Redesigning a minibinder against a bacterial metal-sulfur cluster assembly factor

A tryptophan in a loop, just ahead of a helix that begins with proline, marked the binding site on this bacterial metal-sulfur cluster assembly factor. All structures and outcomes here were model-based predictions, untested by experiment.

Target: MDTVREALRSVVDPELHLNIVDLGLIYSIKESAPGKVHITMTLTTPGCPVGSAILQAVERVVEQLPGIEEVDVELTFEPRWTPEFITDEGRRFLNML

Starting binder: SNMAKLFAAIETLQIKLVLKFIDEAKSVSDKDLQKLIEKLAKEFKKKADELAAKVKGVDEKAFQAEKQFRLDQAKEKAQIIADKKIARNQ

Modelled complex:
């Protein structure tokens, strides 16, 4: 699953310019069966206008990884995203802006 | 567009306000949390005005609405965090 998490760092929120892993949008990455990945994630707000593009990019990036047969991306707002979920690296990035 | 870039920068300021509140609230008594929120709100307004001043052709009515919307959102999030902190200390 570390390979999936690292690939997800290539998906960037186009408004904040920060990758979605450091933004804290990925709640879990689980392998339900060999090559079948379930990703639970959120968005910074429920009405995020770029949300569908982010979800599509997540699916596309993971589907392209070797050995991945199926990707299921679950969007949730439980818990609601909060800036507390931003990683230390993400905070350093945002402070440089 | 210039307005879209301005609004994205204001959203970044909004997130920074909440993060700064989380940090500074660690060293502030529960009774002073509201003062901290208002201090950071003033800083947000100043920085948002500074960002807008650098942008040519700003729709002033749209900017003021976005600024106020983002500030209200940030204060609400900070208030929720403050209320949780006070409850844990009870």
């Amino acid at each position: 699953m570390d390979t999936v998490r690292e690939a997800l760092r290539s998906v960037v929120d186009p408004e904040l310019h920060l990758n979605i892993v450091d933004l804290g949008l990925i709640y879990s990455i689980k392998e339900s069966a060999p090559g079948k990945v379930h990703i639970t994630m959120t968005l910074t707000t429920p009405g995020c206008p770029v949300g569908s593009a982010i979800l599509q990019a997540v699916e596309r990036v993971v589907e392209q990884l070797p050995g991945i047969e199926e990707v299921d991306v679950e969007l949730t707002f439980e818990p609601r995203w909060t800036p507390e979920f931003i990683t230390d690296e993400g905070r350093r990035f945002l402070n440089m802006l | 567009s210039n307005m879209a870039k301005l609004f994205a920068a204001i959203e970044t300021l909004q997130i920074k306000l909440v993060l700064k509140f989380i940090d500074e609230a660690k060293s502030v008594s529960d009774k002073d949390l509201q003062k901290l929120i208002e201090k950071l709100a003033k800083e947000f307004k100043k920085k948002a005005d500074e960002l807008a001043a650098k942008v040519k052709g700003v729709d002033e009515k749209a900017f003021q609405a976005e600024k106020q919307f983002r500030l209200d959102q940030a204060k609400e999030k900070a208030q929720i965090i403050a209320d949780k902190k006070i409850a844990r200390n009870q």

The 90-residue binder approached the target's W81, P83 and neighboring residues mainly with its first helix. Substitutions always refer to the binder, and each mutant was compared with its parent, the best design up to that point.

E11N/L19K changed a glutamate lying against target L16, near the like-charged E15, and a leucine resting on target P83 and R91. The pair likely disfavored complex formation strongly. No reliable pose emerged; lysine may have suited the leucine's greasy contacts poorly, though neither substitution was isolated.

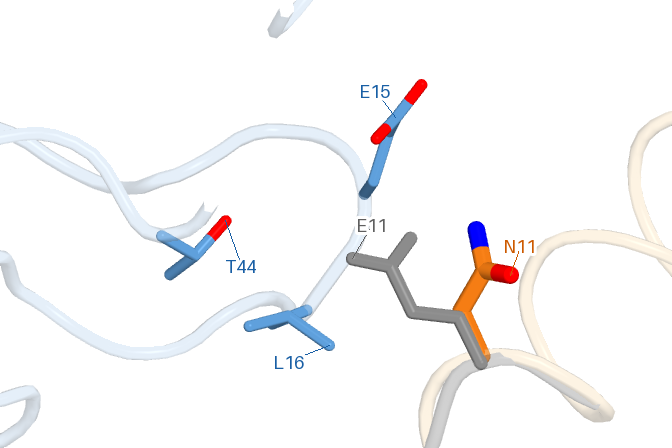
E11N overlaid on the parent's pose near target E15, L16 and T44, with the old side chain gray, the new one orange and target residues blue. Each close-up shows one of several predicted models, with close polar atoms joined by dashes; a bond that most other predictions lack is treated as absent in the text.

E11N/T12W/K16W also altered T12, which grazed target L16 and L97, and K16, which hydrogen-bonded to the target backbone at L94 and L97. Recognition was predicted to deteriorate sharply. The model could not place the binder confidently, perhaps because of the added bulk or lost hydrogen bonds.

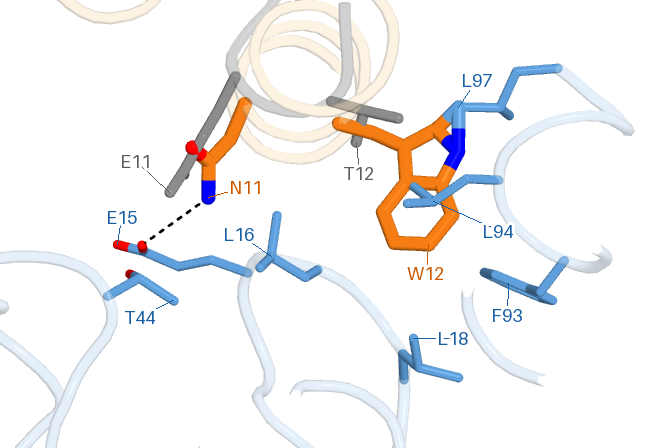
T12W and E11N near target E15, L16, L94 and L97.

K16N changed only that backbone-binding lysine. The binder was expected to hold on far more loosely than the parent, and had no dependable pose. Asparagine was probably too short to reach the same carbonyls, and lacked the charge that attracts them.

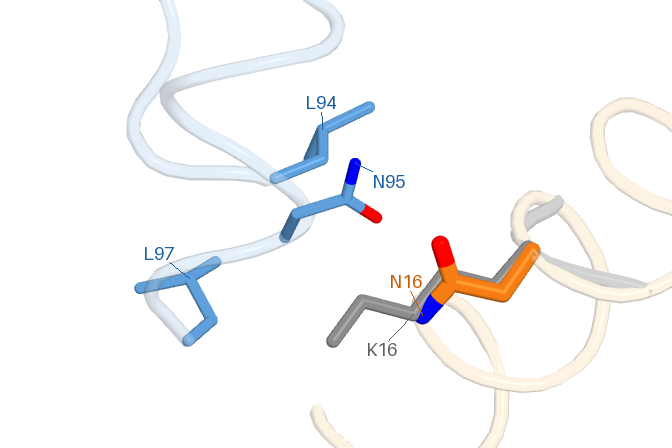
K16N overlaid on the parent's pose near target L94, N95 and L97.

E11R/K31E reversed the charges of the glutamate near target E15 and a second-helix lysine with no steady target contact. Predicted binding improved greatly, and this mutant became the parent. R11 formed salt bridges with target D13 and E15, hydrogen-bonded to T44 and still lay against L16, while E31 made no lasting contact. Turning repulsion into attraction was a plausible explanation, although the substitutions were not separated.

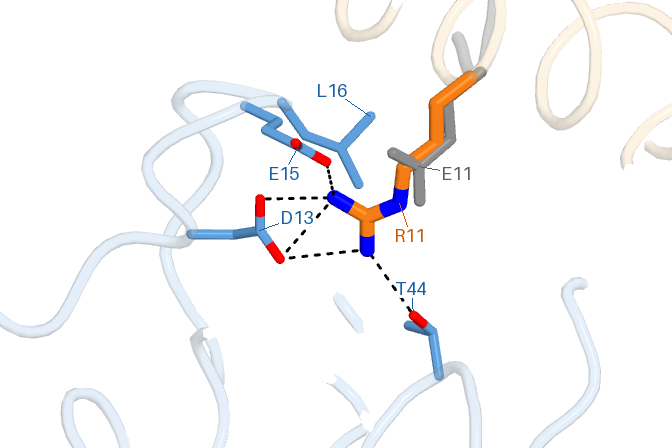
E11R beside target D13, E15, L16 and T44.

T12D/D23E/I81V altered two peripheral residues, T12 near target E15, L16 and L97 and D23 near target R91, plus an isoleucine against target E84. Applied to the parent, it heavily disfavored modelled binding. No convincing pose remained; an extra acid near the target's E15 was one possible cause.

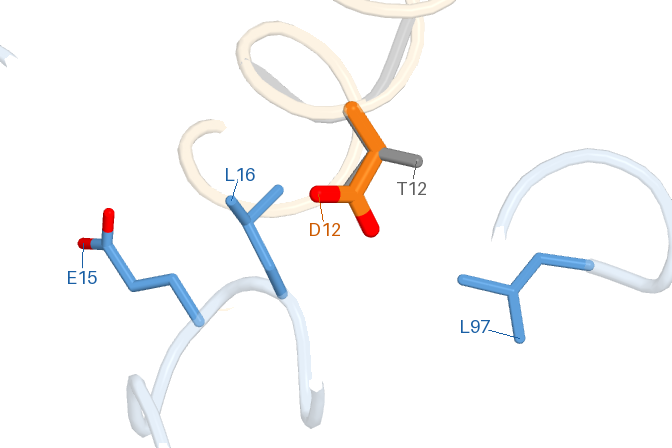
T12D overlaid on the parent's pose near target E15, L16 and L97.

I15V/D23V shortened an isoleucine touching target L16 and replaced the aspartate skimming target R91. Versus the parent, it was predicted to bind far worse. Without a trustworthy pose, thinner hydrophobic packing was only a guess at the reason.

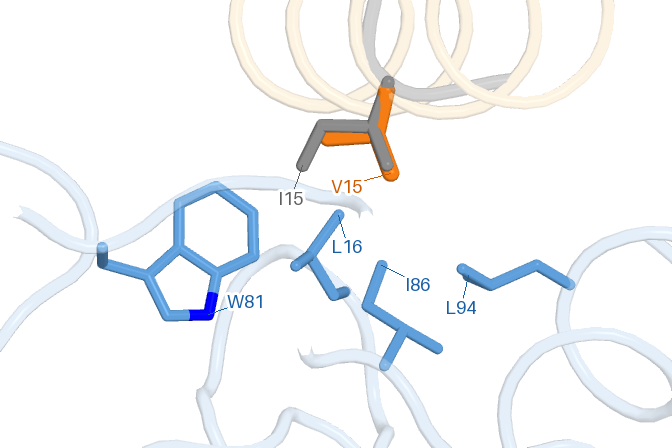
I15V overlaid on the parent's pose near target L16, W81, I86 and L94.

R11D/T12R/A65K replaced the arginine bridging target D13 and E15, its lightly engaged neighbor, and a noncontacting alanine. It likely disfavored complex formation severely. The pose became uncertain, possibly because a short acid now faced the target's acidic loop.

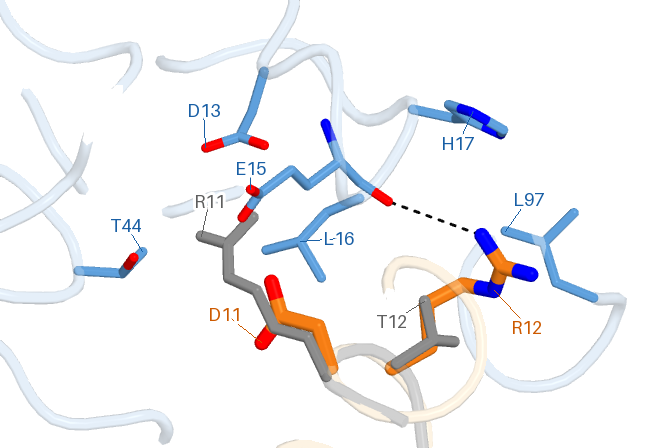
R11D and T12R near target D13, E15, L16 and L97.

V18I added one carbon to a valine resting on target P83. Recognition was expected to deteriorate. Isoleucine still touched the proline, but binder R11 lost its salt bridges and binder A8 left target E15, suggesting that the extra bulk shifted the helix.

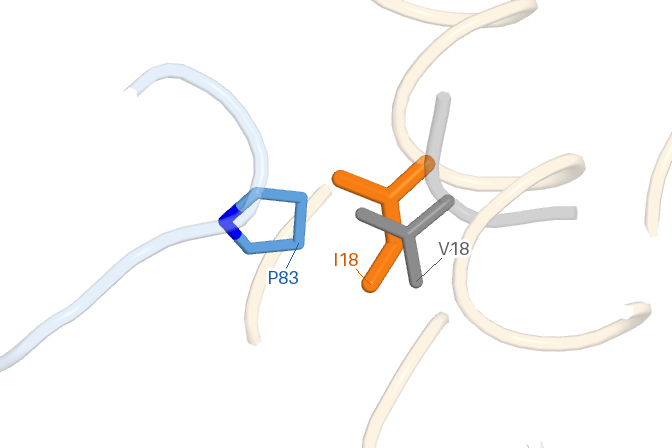
V18I beside target P83.

R11Q/L19K changed the salt-bridging arginine and the leucine against target P83, I86 and R91. Afterwards the binder was predicted to hold on much more loosely, with no reliable pose. Glutamine could not form salt bridges, and lysine put a positive charge near target R91; either might have mattered.

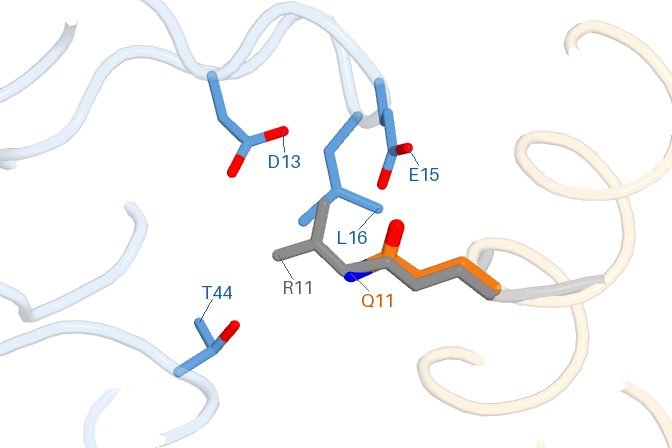
R11Q overlaid on the parent's pose near target D13, E15, L16 and T44.

E43D/E66R/K85A altered residues in the second and third helices that had no steady target contact. Computed binding improved, and all three were carried forward. The new side chains made no stable contacts either, so the interface did not explain the gain.

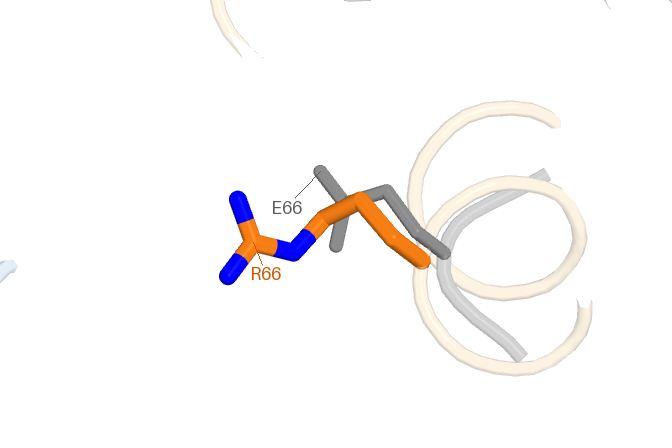
E66R, with no target residue close enough to draw.

R11Y/L19I/I81H replaced the arginine at the target's acidic loop, the leucine on target P83, I86 and R91, and the isoleucine on target E84. The combination disfavored predicted binding. Y11 kept the packing and the hydrogen bond to target T44 but no salt bridges, I19 reached only P83, and H81 hardly met E84. New polar contacts from the binder's third helix apparently did not compensate.

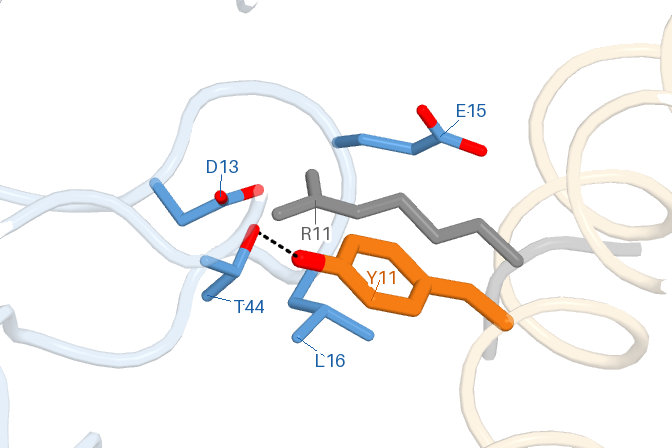
R11Y beside target D13, E15, L16 and T44.

K77W changed a third-helix lysine that lay on target W81 and P83 and hydrogen-bonded to the W81 backbone. It was predicted to bind far better and became the parent. Tryptophan kept those contacts and also covered target T82. Binder F69, Q73 and E76 gained contacts with target T45, T44 and R80, respectively, so the broad ring probably helped seat the whole helix.

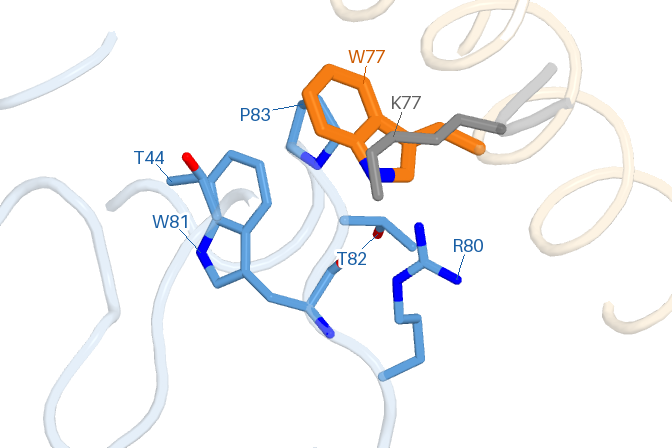
K77W beside target T44, R80, W81, T82 and P83.

R11P/V18I replaced the arginine bridging target D13 and E15 and the valine on target P83. It likely disfavored complex formation strongly. P11 touched only E15, and although I18 stayed on P83, binder L19 slipped off it. Proline removed the charge and may have distorted the helix, while V18I had already been unfavorable alone.

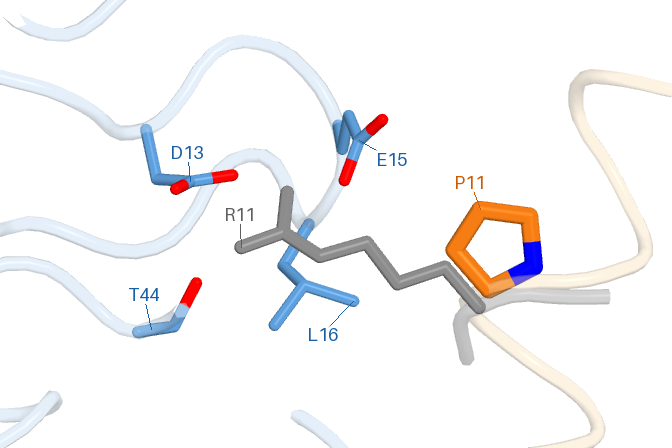
R11P beside target D13, E15, L16 and T44.

I80E put an acid in place of an isoleucine lying on target R80 and T82. Recognition was expected to continue essentially unaltered, and the parent was kept. The glutamate formed a salt bridge with R80, but lost packing and lost hydrogen bonds from binder K16 and Q73 seemingly offset it.

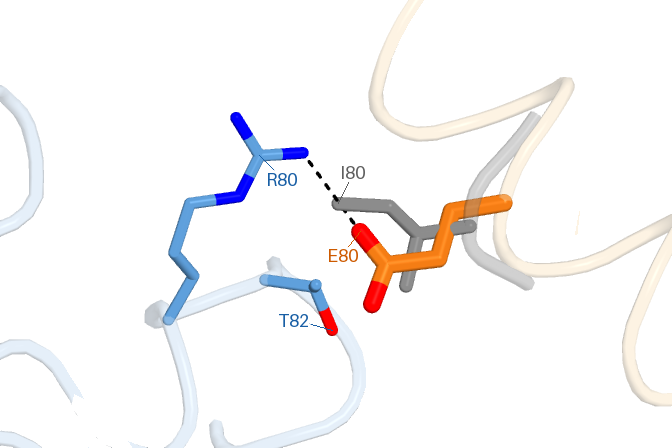
I80E beside target R80 and T82.

T12R/L19M changed the threonine on target L97 and the leucine on target P83, I86 and R91. The modelled binder held on about as tightly as the parent, which stayed in place. R12 still touched L97, and M19 settled against target R91 and L94, suggesting that a flexible hydrophobic chain could find alternative packing.

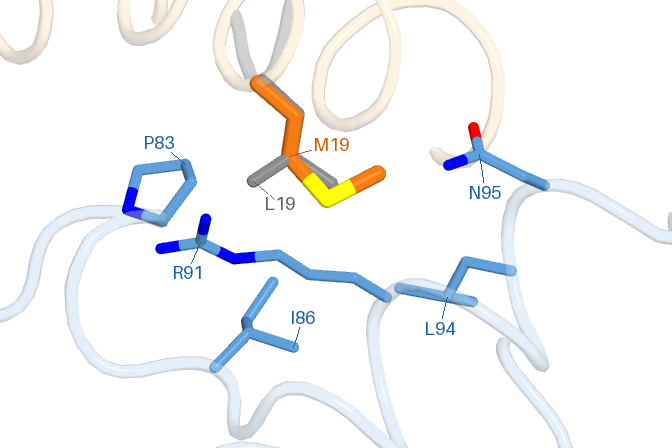
L19M near target P83, I86, R91 and L94.

R11E/R66E/W77R replaced the arginine at target D13 and E15, another that brushed E15, and the tryptophan on target W81, T82 and P83. Predicted binding was roughly unchanged, and the parent was retained. E11 faced a like charge again but kept contact with target L16 and T44, while R77 lay on W81 and P83 and hydrogen-bonded to the T44 backbone. These contacts did not fully explain the tolerance, which cautioned against calling binder R11 or W77 indispensable.

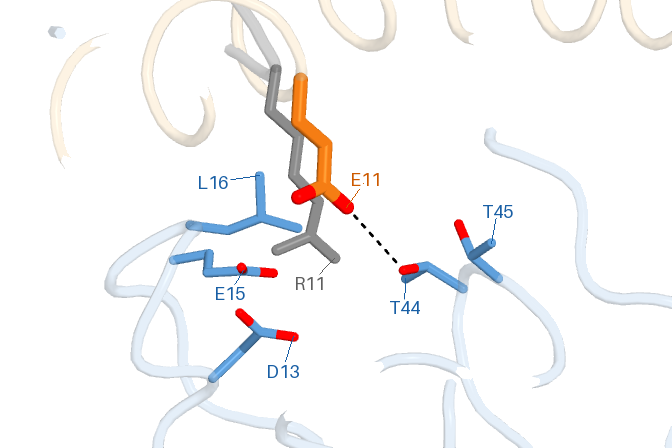
R11E beside target D13, E15, L16, T44 and T45.

I22A/R66L/I81F altered an isoleucine on target P83 and E84, the arginine skimming target E15, and an isoleucine on target T82 and E84. Applied to the parent, it disfavored computed binding. A22 and L66 made no steady contacts, F81 touched only E84, and binder D23 lost its salt bridge to target R91. Reduced packing around the proline probably contributed.

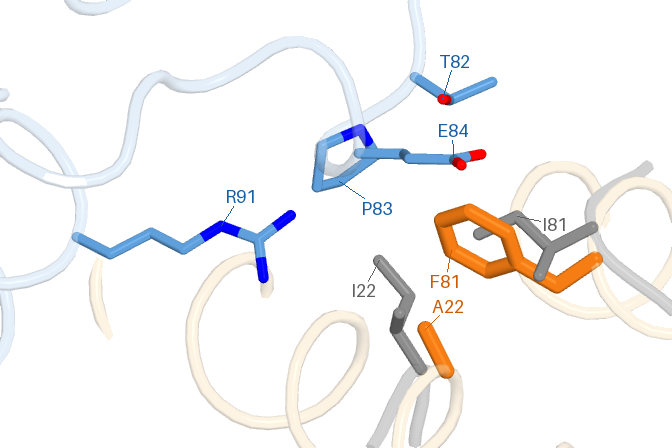
I81F and I22A near target T82, P83, E84 and R91.

R11V/L19D changed the arginine at the target's acidic loop and the leucine on target P83, I86 and R91. Versus the parent, it was predicted to bind far worse. V11 touched only target L16. D19 gained a salt bridge to R91 and contact with target M96, but these evidently did not repay the lost packing and polar contacts.

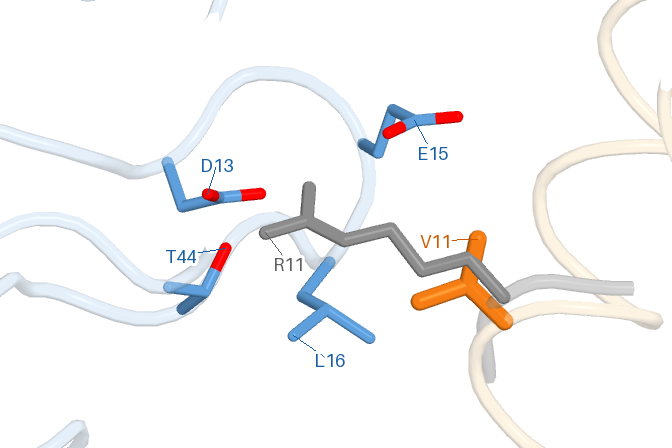
R11V beside target D13, E15, L16 and T44.

The best design overall carried E11R/K31E/E43D/E66R/K77W/K85A. It had a confidently modelled interface and was predicted to bind far better than the start.

Final binder: SNMAKLFAAIRTLQIKLVLKFIDEAKSVSDEDLQKLIEKLAKDFKKKADELAAKVKGVDEKAFQARKQFRLDQAKEWAQIIADKAIARNQ

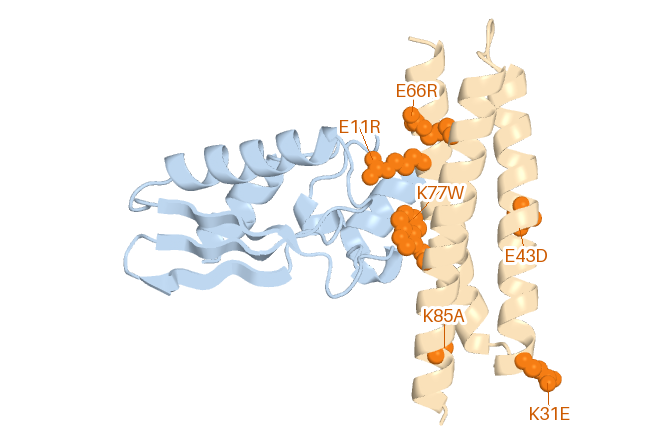
The final complex, with the target pale blue, the binder pale orange and side chains differing from the start as orange spheres.

The predictions favored hydrophobic cover around the target's W81, T82 and P83, supplied by binder I15, V18, L19, I22 and I81 and especially by tryptophan at 77. Position 18 preferred valine to isoleucine, and 19 appeared to need leucine or methionine. At the polar edges, they favored lysine at binder position 16 for the target's L94 and L97 backbone, and arginine at 11 for target D13, E15 and T44, although glutamate there was tolerated in one combination.

The modelled results argued against shortening binder K16, and against combinations that trimmed I15 or I22, put a charge at 19, or placed a short side chain or proline at 11. A new salt bridge that came at the expense of packing brought no predicted gain.